# A nanobody against an excisionase family DNA binding protein

Picture a methionine at the end of a helix, offering a partner both a greasy side chain and a backbone to hydrogen-bond with. That residue marked the site on our target, a bacterial excisionase family DNA binding protein. Every structure and every effect on binding here was computed, not measured.

The target: MKLLTVQDVADAMKVSEKTVRRLIKRGDLAAYKVGERGQLRVKECDLEGYLEAQRVEVGSTGEANAEGTESGE

The starting nanobody: QLQLVESGGGLVQAGGSLRLSCTASGSADNMGWFRQGPGKEREFVAVILWKIDLAYYVDSVKGRFTISRDNAKNTLYLQMNSLKSEDTAVYYCAAIENMLRGRPDYWGKGTRVTVSS

Structure prediction before any mutation:
Amino acid sequence: MKLLTVQDVADAMKVSEKTVRRLIKRGDLAAYKVGERGQLRVKECDLEGYLEAQRVEVGSTGEANAEGTESGE
Amino acid sequence: QLQLVESGGGLVQAGGSLRLSCTASGSADNMGWFRQGPGKEREFVAVILWKIDLAYYVDSVKGRFTISRDNAKNTLYLQMNSLKSEDTAVYYCAAIENMLRGRPDYWGKGTRVTVSS
Repeated sequence: MKLLTVQDVADAMKVSEKTVRRLIKRGDLAAYKVGERGQLRVKECDLEGYLEAQRVEVGSTGEANAEGTESGE
Repeated sequence: QLQLVESGGGLVQAGGSLRLSCTASGSADNMGWFRQGPGKEREFVAVILWKIDLAYYVDSVKGRFTISRDNAKNTLYLQMNSLKSEDTAVYYCAAIENMLRGRPDYWGKGTRVTVSS
């Protein structure tokens, strides 16, 4: 099982680390605290499941905007 | 200014296999395949996130299609096995700069796949 840092996820998705942390805080993307400092880790399988649920659609109106706004902008 | 050129489409019998290729004019980390069947809207088929070597697929092709990438050649592949008539479509290569936008930023011209009974 492959564990990813917040930076790994952000780099892979081409979004900011702040955006990734917002997804985790909302509960949209599962994450785990590790070590004494509570560093966040994301299982690769959980990222895959998140992406499959969000699926890339051609006809979408852009409701899943990447910049982490409240309204999904 | 990224250019994507697909190849490998054609006519194939049901149950057969076909391998599509897409050559990119430059580097793109997140690439995928989309398809448009007769009378349908373009739909997602498969995506690979190169930085973490993660691929995911639409349910209807899981276990039959495999997306892969040759970084040295900037070439994306789609191996299609156990083809069915419902796989008949124009297949498009795409590049995605932001996975949360929900749509690709660059598209190829497409390559036609026809699966006959």

Numbering runs sequentially along each chain, not by an antibody scheme. Our methionine was the target's M13, met by M99 in the binder's third loop, CDR3. From CDR1, the binder's D29 formed a salt bridge with target K14, while CDR2 and its neighbors lay across target A12 and the helix bearing L47 and L51.

Each variant was built on the best design so far, the incumbent. Edited positions are always the binder's.

## CDR3 and its surroundings

We began with K to A at position 51 and M to L at position 99. The lysine had rested on target A12, near the like charge of K14; the methionine had held target M13 through packing and a backbone hydrogen bond. So, this variant versus the incumbent: far weaker predicted binding. No reliable pose emerged, and neither edit could be blamed alone.

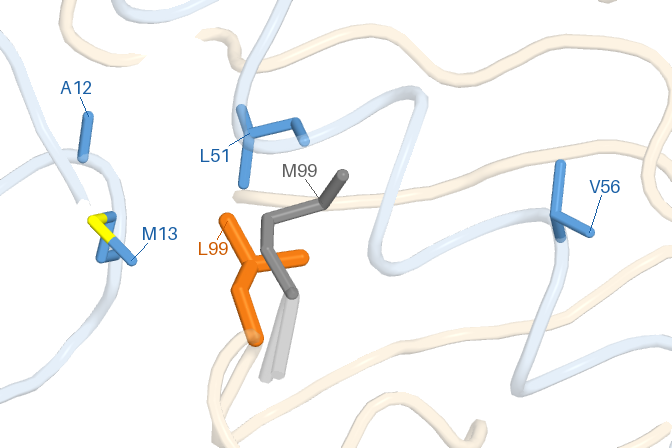
M to L at position 99 beside target A12, M13 and L51, with the old side chain gray, the new one orange and the target blue. Each close-up shows one of several predicted models, with close polar atoms joined by dashes; a bond that most other predictions lack is treated as absent in the text.

Next came I to F at position 96 and E to D at position 97. The isoleucine had only grazed target V56, and the glutamate target M13 and K14. The pair appeared beneficial to predicted binding, and this became the incumbent. Neither new residue made much contact, but the pose shifted: binder N98 reached target K14 and V15, and binder L100 traded target M13, V15 and Y50 for T19. The benefit was probably indirect.

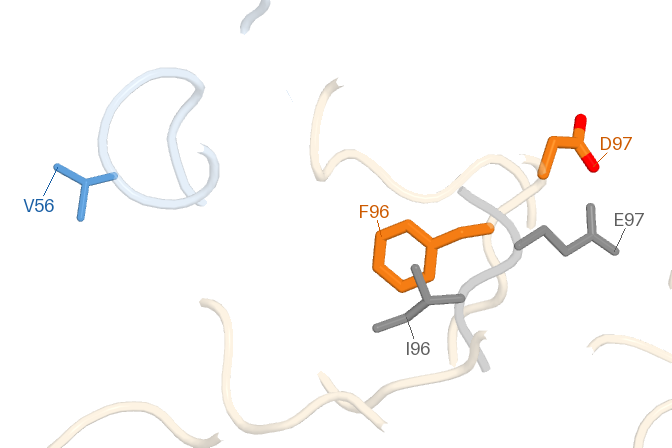
I to F at position 96 and E to D at position 97, with target V56.

Then came F to I at position 96 alone, replacing a ring with no lasting target contact. The short version: likely worse binding, so phenylalanine stayed. Isoleucine settled on target V56, but the pose moved, parting binder F44 from target R55 and binder N98 from target K14. In this background, the ring may have mattered for how the nanobody sat.

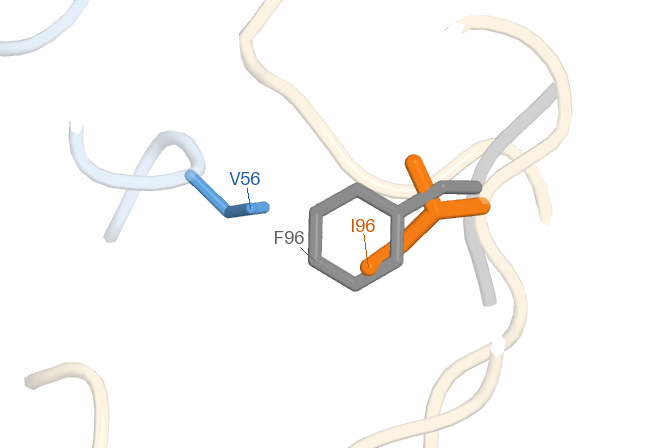
F to I at position 96, with target V56.

Farther along the loop came G to R at position 102 and R to W at position 103. The glycine had brushed target V58, and the old arginine had no consistent partner. Against the incumbent, this variant was predicted to bind tighter, and both edits were kept. In a shifted pose, R102 lay against target E57 and made a backbone hydrogen bond to target R55, while W103 met target G68. Binder F96 and R101 also engaged R55. Replacing a flexible glycine may have steadied the loop, though the edits' shares were not separated.

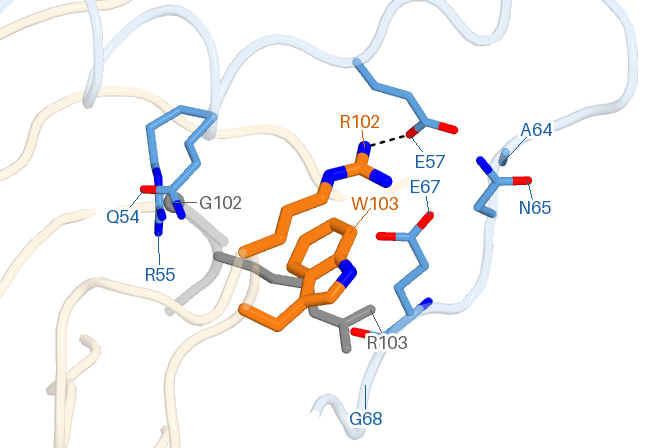
G to R at position 102 and R to W at position 103, with target Q54, R55, E57 and G68.

## The helical face and the loops against it

The next variant combined L to Y at position 49 with M to L at position 99. L49 had touched target A12 and L51; M99 had touched target M13 and L51, with backbone hydrogen bonds to M13 and Q54. The pair appeared detrimental in the prediction and was dropped. L99 kept the methionine's contacts, but Y49 retained only L51. As the pose moved, binder I52 left target A12, and binder L54 left target E44 and L47. Perhaps the larger tyrosine displaced CDR2, though the edit at 99 may also have cost something.

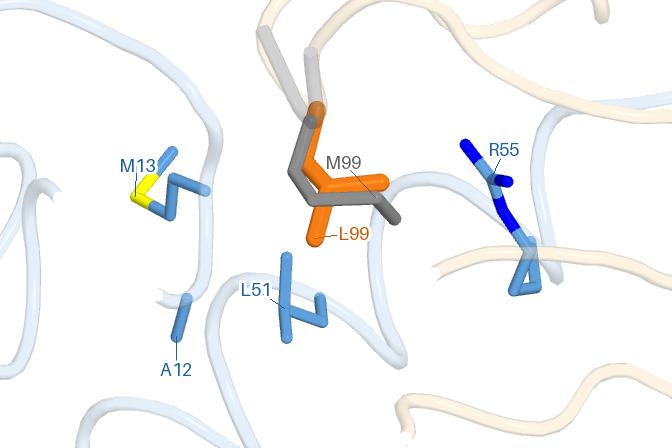
M to L at position 99, with target A12, M13, L51 and R55.

Now consider L to F at position 54 with F to I at position 96. The leucine had nestled among target E44, L47 and E48, and the phenylalanine had leaned on target R55. In short: likely much worse binding, with no dependable pose. A rigid ring might have fitted poorly in leucine's place, but the paired edit left that uncertain.

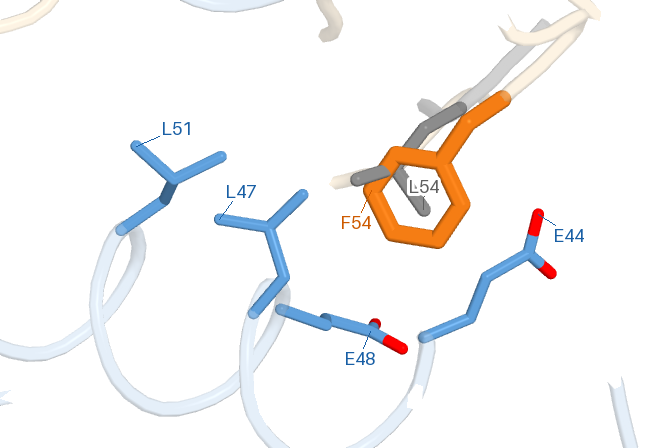
L to F at position 54, with target E44, L47, E48 and L51.

F to I at position 96 was also paired with D to E at position 97, replacing the ring on target R55 and an aspartate that skimmed target K14. So, variant versus incumbent: about the same predicted binding, and the incumbent stayed. Both new residues only grazed those partners. Binder L100 returned to target M13 and Y50, while binder N98 lost target K14 and V15, possibly an even trade. The ring was apparently dispensable here, which cast more suspicion on position 54 in the previous variant.

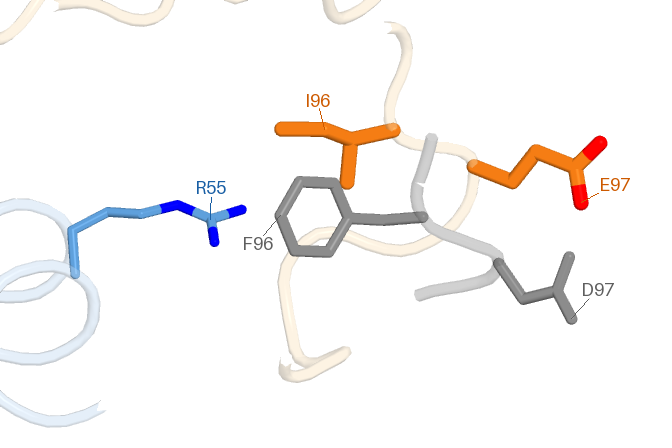
F to I at position 96 and D to E at position 97, with target R55.

What about F to W at position 96 with N to H at position 98? F96 had lain against target R55, and N98 against target K14 and V15. Together they appeared severely detrimental to modelled binding. No convincing pose remained; two larger side chains may have crowded the loop, but that was only a guess.

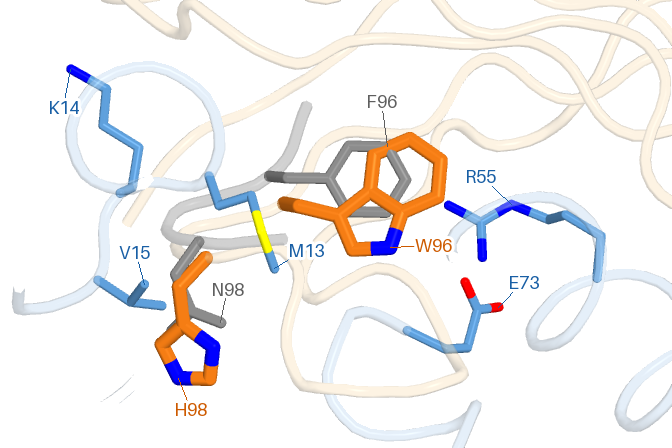
F to W at position 96 and N to H at position 98, with target M13, K14, V15 and R55.

Then came a single edit, W to K at position 103, where the ring had touched G68 in the target's tail. The short version: likely far worse binding. Lysine found no stable partner, despite the tail's acidity, and backbone hydrogen bonds vanished from binder L100 to target Q54 and from binder R101 to target R55. Tryptophan plausibly supported the loop's shape, since the original arginine here had also lacked a partner.

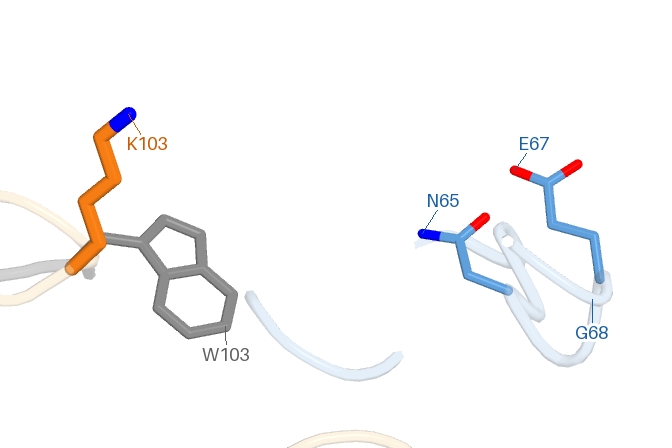
W to K at position 103, with target N65, E67 and G68.

## Charged residues around the site

The next pair was K to A at position 51 and R to K at position 101. K51 had sat on target A12 near K14, and R101 had made a backbone hydrogen bond to target R55. Variant and incumbent were predicted to bind about equally, so neither edit was kept. Alanine still touched A12 and lysine preserved the bond, although binder L100 lost target L23. Neither original side chain seemed essential, which hinted that position 99 had been the problem in our first variant.

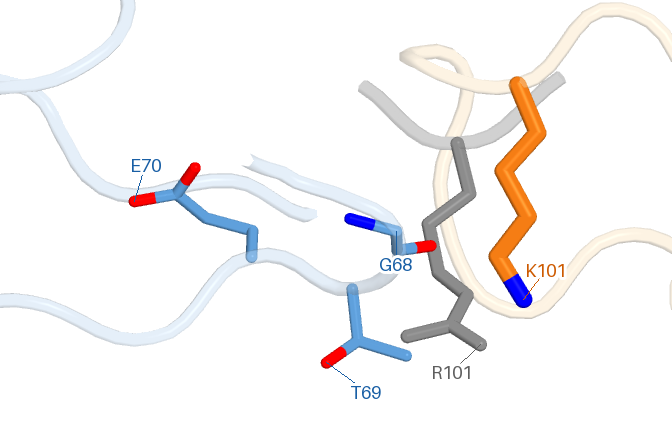
R to K at position 101, with target G68, T69 and E70.

Take L to E at position 54, on its own, at the leucine lying among target E44, L47 and E48. This edit appeared strongly detrimental to predicted binding, and no trustworthy pose was found. Presumably it removed nonpolar packing while pushing a negative charge toward two target glutamates.

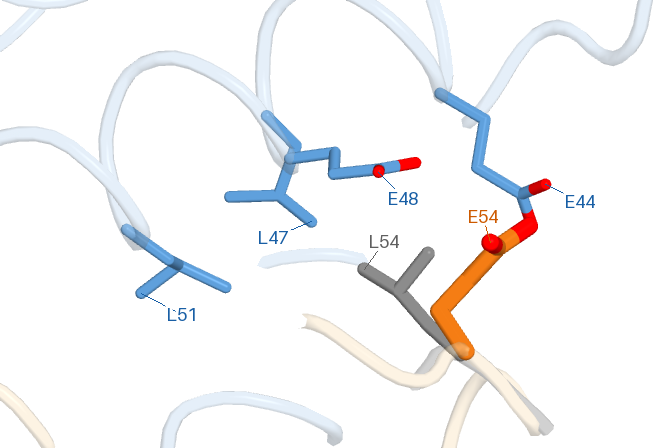
L to E at position 54, laid onto the incumbent's pose, with target E44, L47, E48 and L51.

Then D to E at position 97 was tried alone, where aspartate had just brushed target K14. In brief: likely no change, and aspartate stayed. Glutamate made the same faint contact, suggesting that an extra methylene mattered little at this edge.

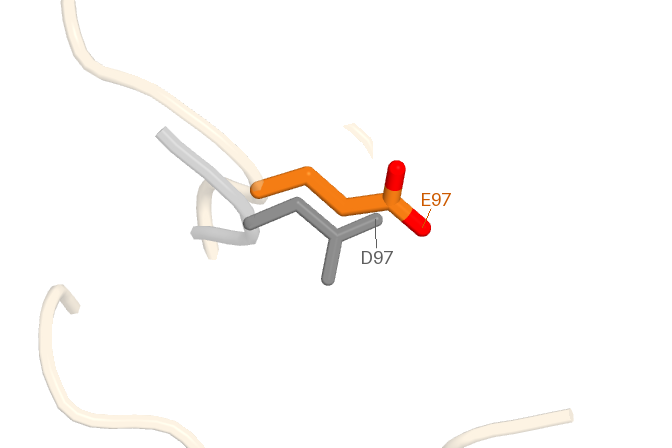
D to E at position 97, with no target residue near enough to draw.

Next door came N to D at position 98, whose amide had rested against target K14 and V15. So, this variant versus the incumbent: weaker computed binding. Aspartate touched the same residues, so the contacts did not explain the loss. It gained no salt bridge with K14, and may have paid for partly burying a charge.

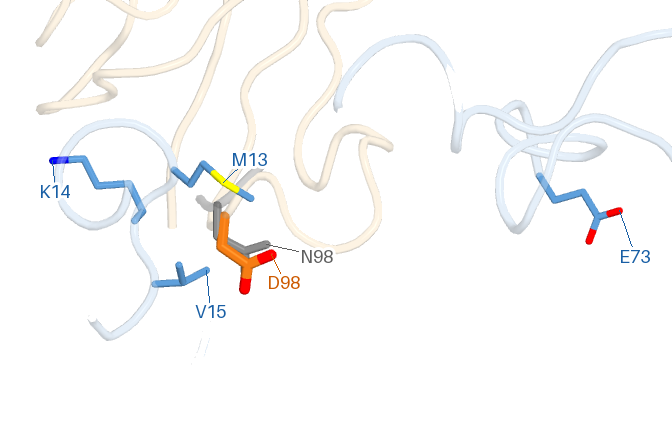
N to D at position 98, with target M13, K14, V15 and E73.

K to Q at position 51 removed the positive charge that had sat over target A12, close to K14. The edit appeared inconsequential for predicted binding and was not carried forward. Glutamine touched target D11 and hydrogen-bonded to K14. That looked tidier, but as with alanine, removing the like charge brought no evident gain, so the repulsion was probably mild.

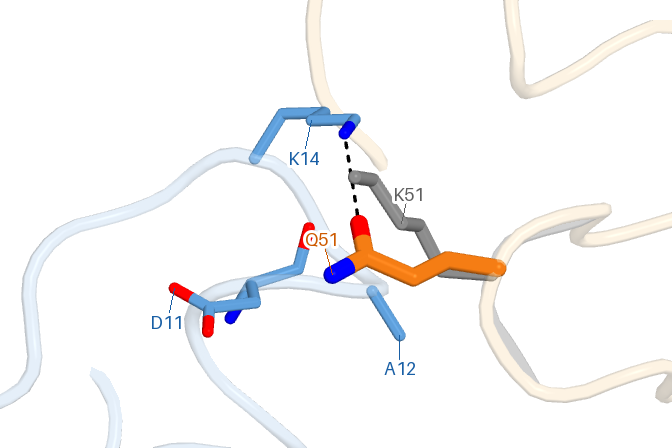
K to Q at position 51, with target D11, A12 and K14.

## CDR1 and CDR2 near the target's A12

Another variant joined I to P at position 52 with F to L at position 96. The isoleucine had covered target L4 and A12, and the phenylalanine target R55. The short version: likely much worse binding, without a credible pose. Proline restricts the backbone and could have distorted CDR2, although its effect was not isolated from the leucine's.

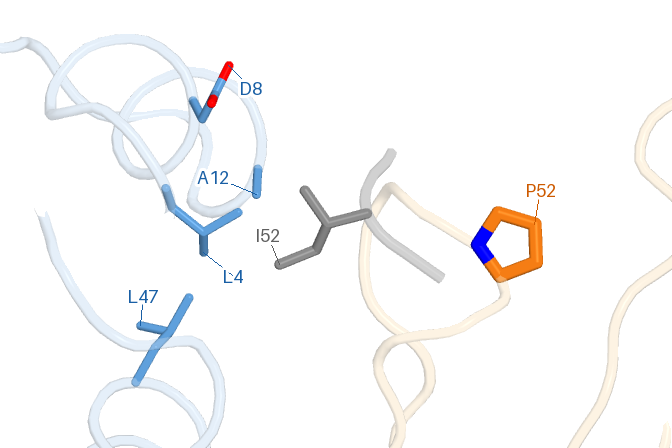
I to P at position 52, laid onto the incumbent's pose, with target L4, D8, A12 and L47.

Then came N to W at position 30 with A to K at position 55. The asparagine had hydrogen-bonded to the backbone of target A12, and the alanine had scarcely reached target E48. Set against the incumbent, this variant was predicted to bind far more weakly. It could not be placed with confidence. Swapping a small hydrogen-bonding amide for a bulky ring was one plausible cause, but the lysine could have contributed.

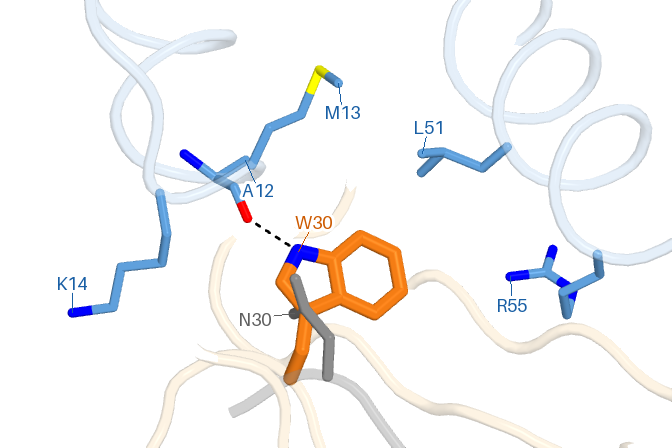
N to W at position 30, with target A12, M13, K14, L51 and R55.

Consider W to R at position 50, where the tryptophan had made no persistent contact with the target. The edit appeared beneficial to computed binding, and the variant became the incumbent. Arginine had no regular partner either, although binder K51 no longer sat close to target K14. Since removing that lysine's charge had not helped earlier, the contacts left this gain largely unexplained.

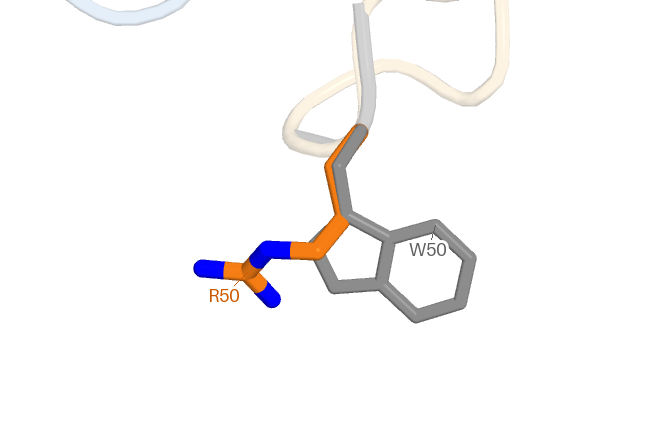
W to R at position 50, with no target residue near enough to draw.

## The interface as a whole

That variant was the best overall, with a confidently modelled interface and far better predicted binding than the start. It carried W to R at position 50, I to F at position 96, E to D at position 97, G to R at position 102 and R to W at position 103.

Its sequence: QLQLVESGGGLVQAGGSLRLSCTASGSADNMGWFRQGPGKEREFVAVILRKIDLAYYVDSVKGRFTISRDNAKNTLYLQMNSLKSEDTAVYYCAAFDNMLRRWPDYWGKGTRVTVSS

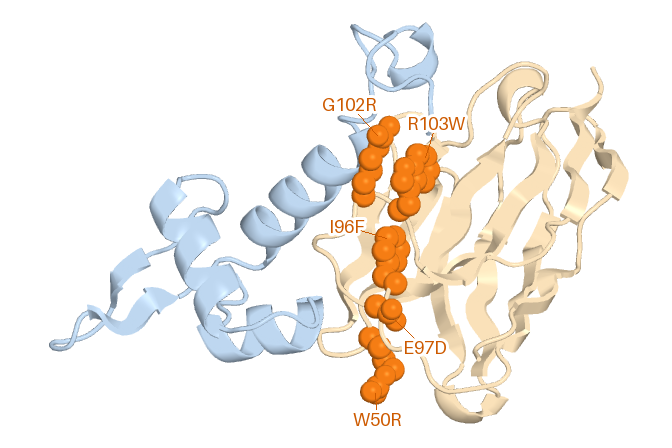
The whole final complex, with the target pale blue, the binder pale orange and side chains that differ from the start as orange spheres.

So what did this target want? The predictions favored nonpolar side chains of moderate size against its helices: binder L49 on target A12 and L51, binder I52 on target L4 and A12, and binder L54 among target E44, L47 and E48, with the binder's aromatic Y56 alongside. Polar contacts framed that patch, with salt bridges from binder D29 and K62 to target K14 and E52, respectively, and binder N30 bonding to the backbone of target A12.

In CDR3, they favored a neutral amide at 98, methionine at 99 against target M13, and a loop shaped so that positions 99 to 101 made backbone hydrogen bonds to target Q54 and R55. Tryptophan at 103 was strongly preferred to lysine, and ended beside binder R102 on target V58. Phenylalanine at 96 helped in one background, and in CDR2 arginine beat tryptophan at 50. Positions 51, 97 and 101 tolerated some change.

The predictions argued most clearly against a negative charge at 54 or 98 and lysine at 103. More tentatively, because those edits came in pairs, they disfavored bulky rings at 30, 49, 54 and 98, proline at 52 and leucine at 99.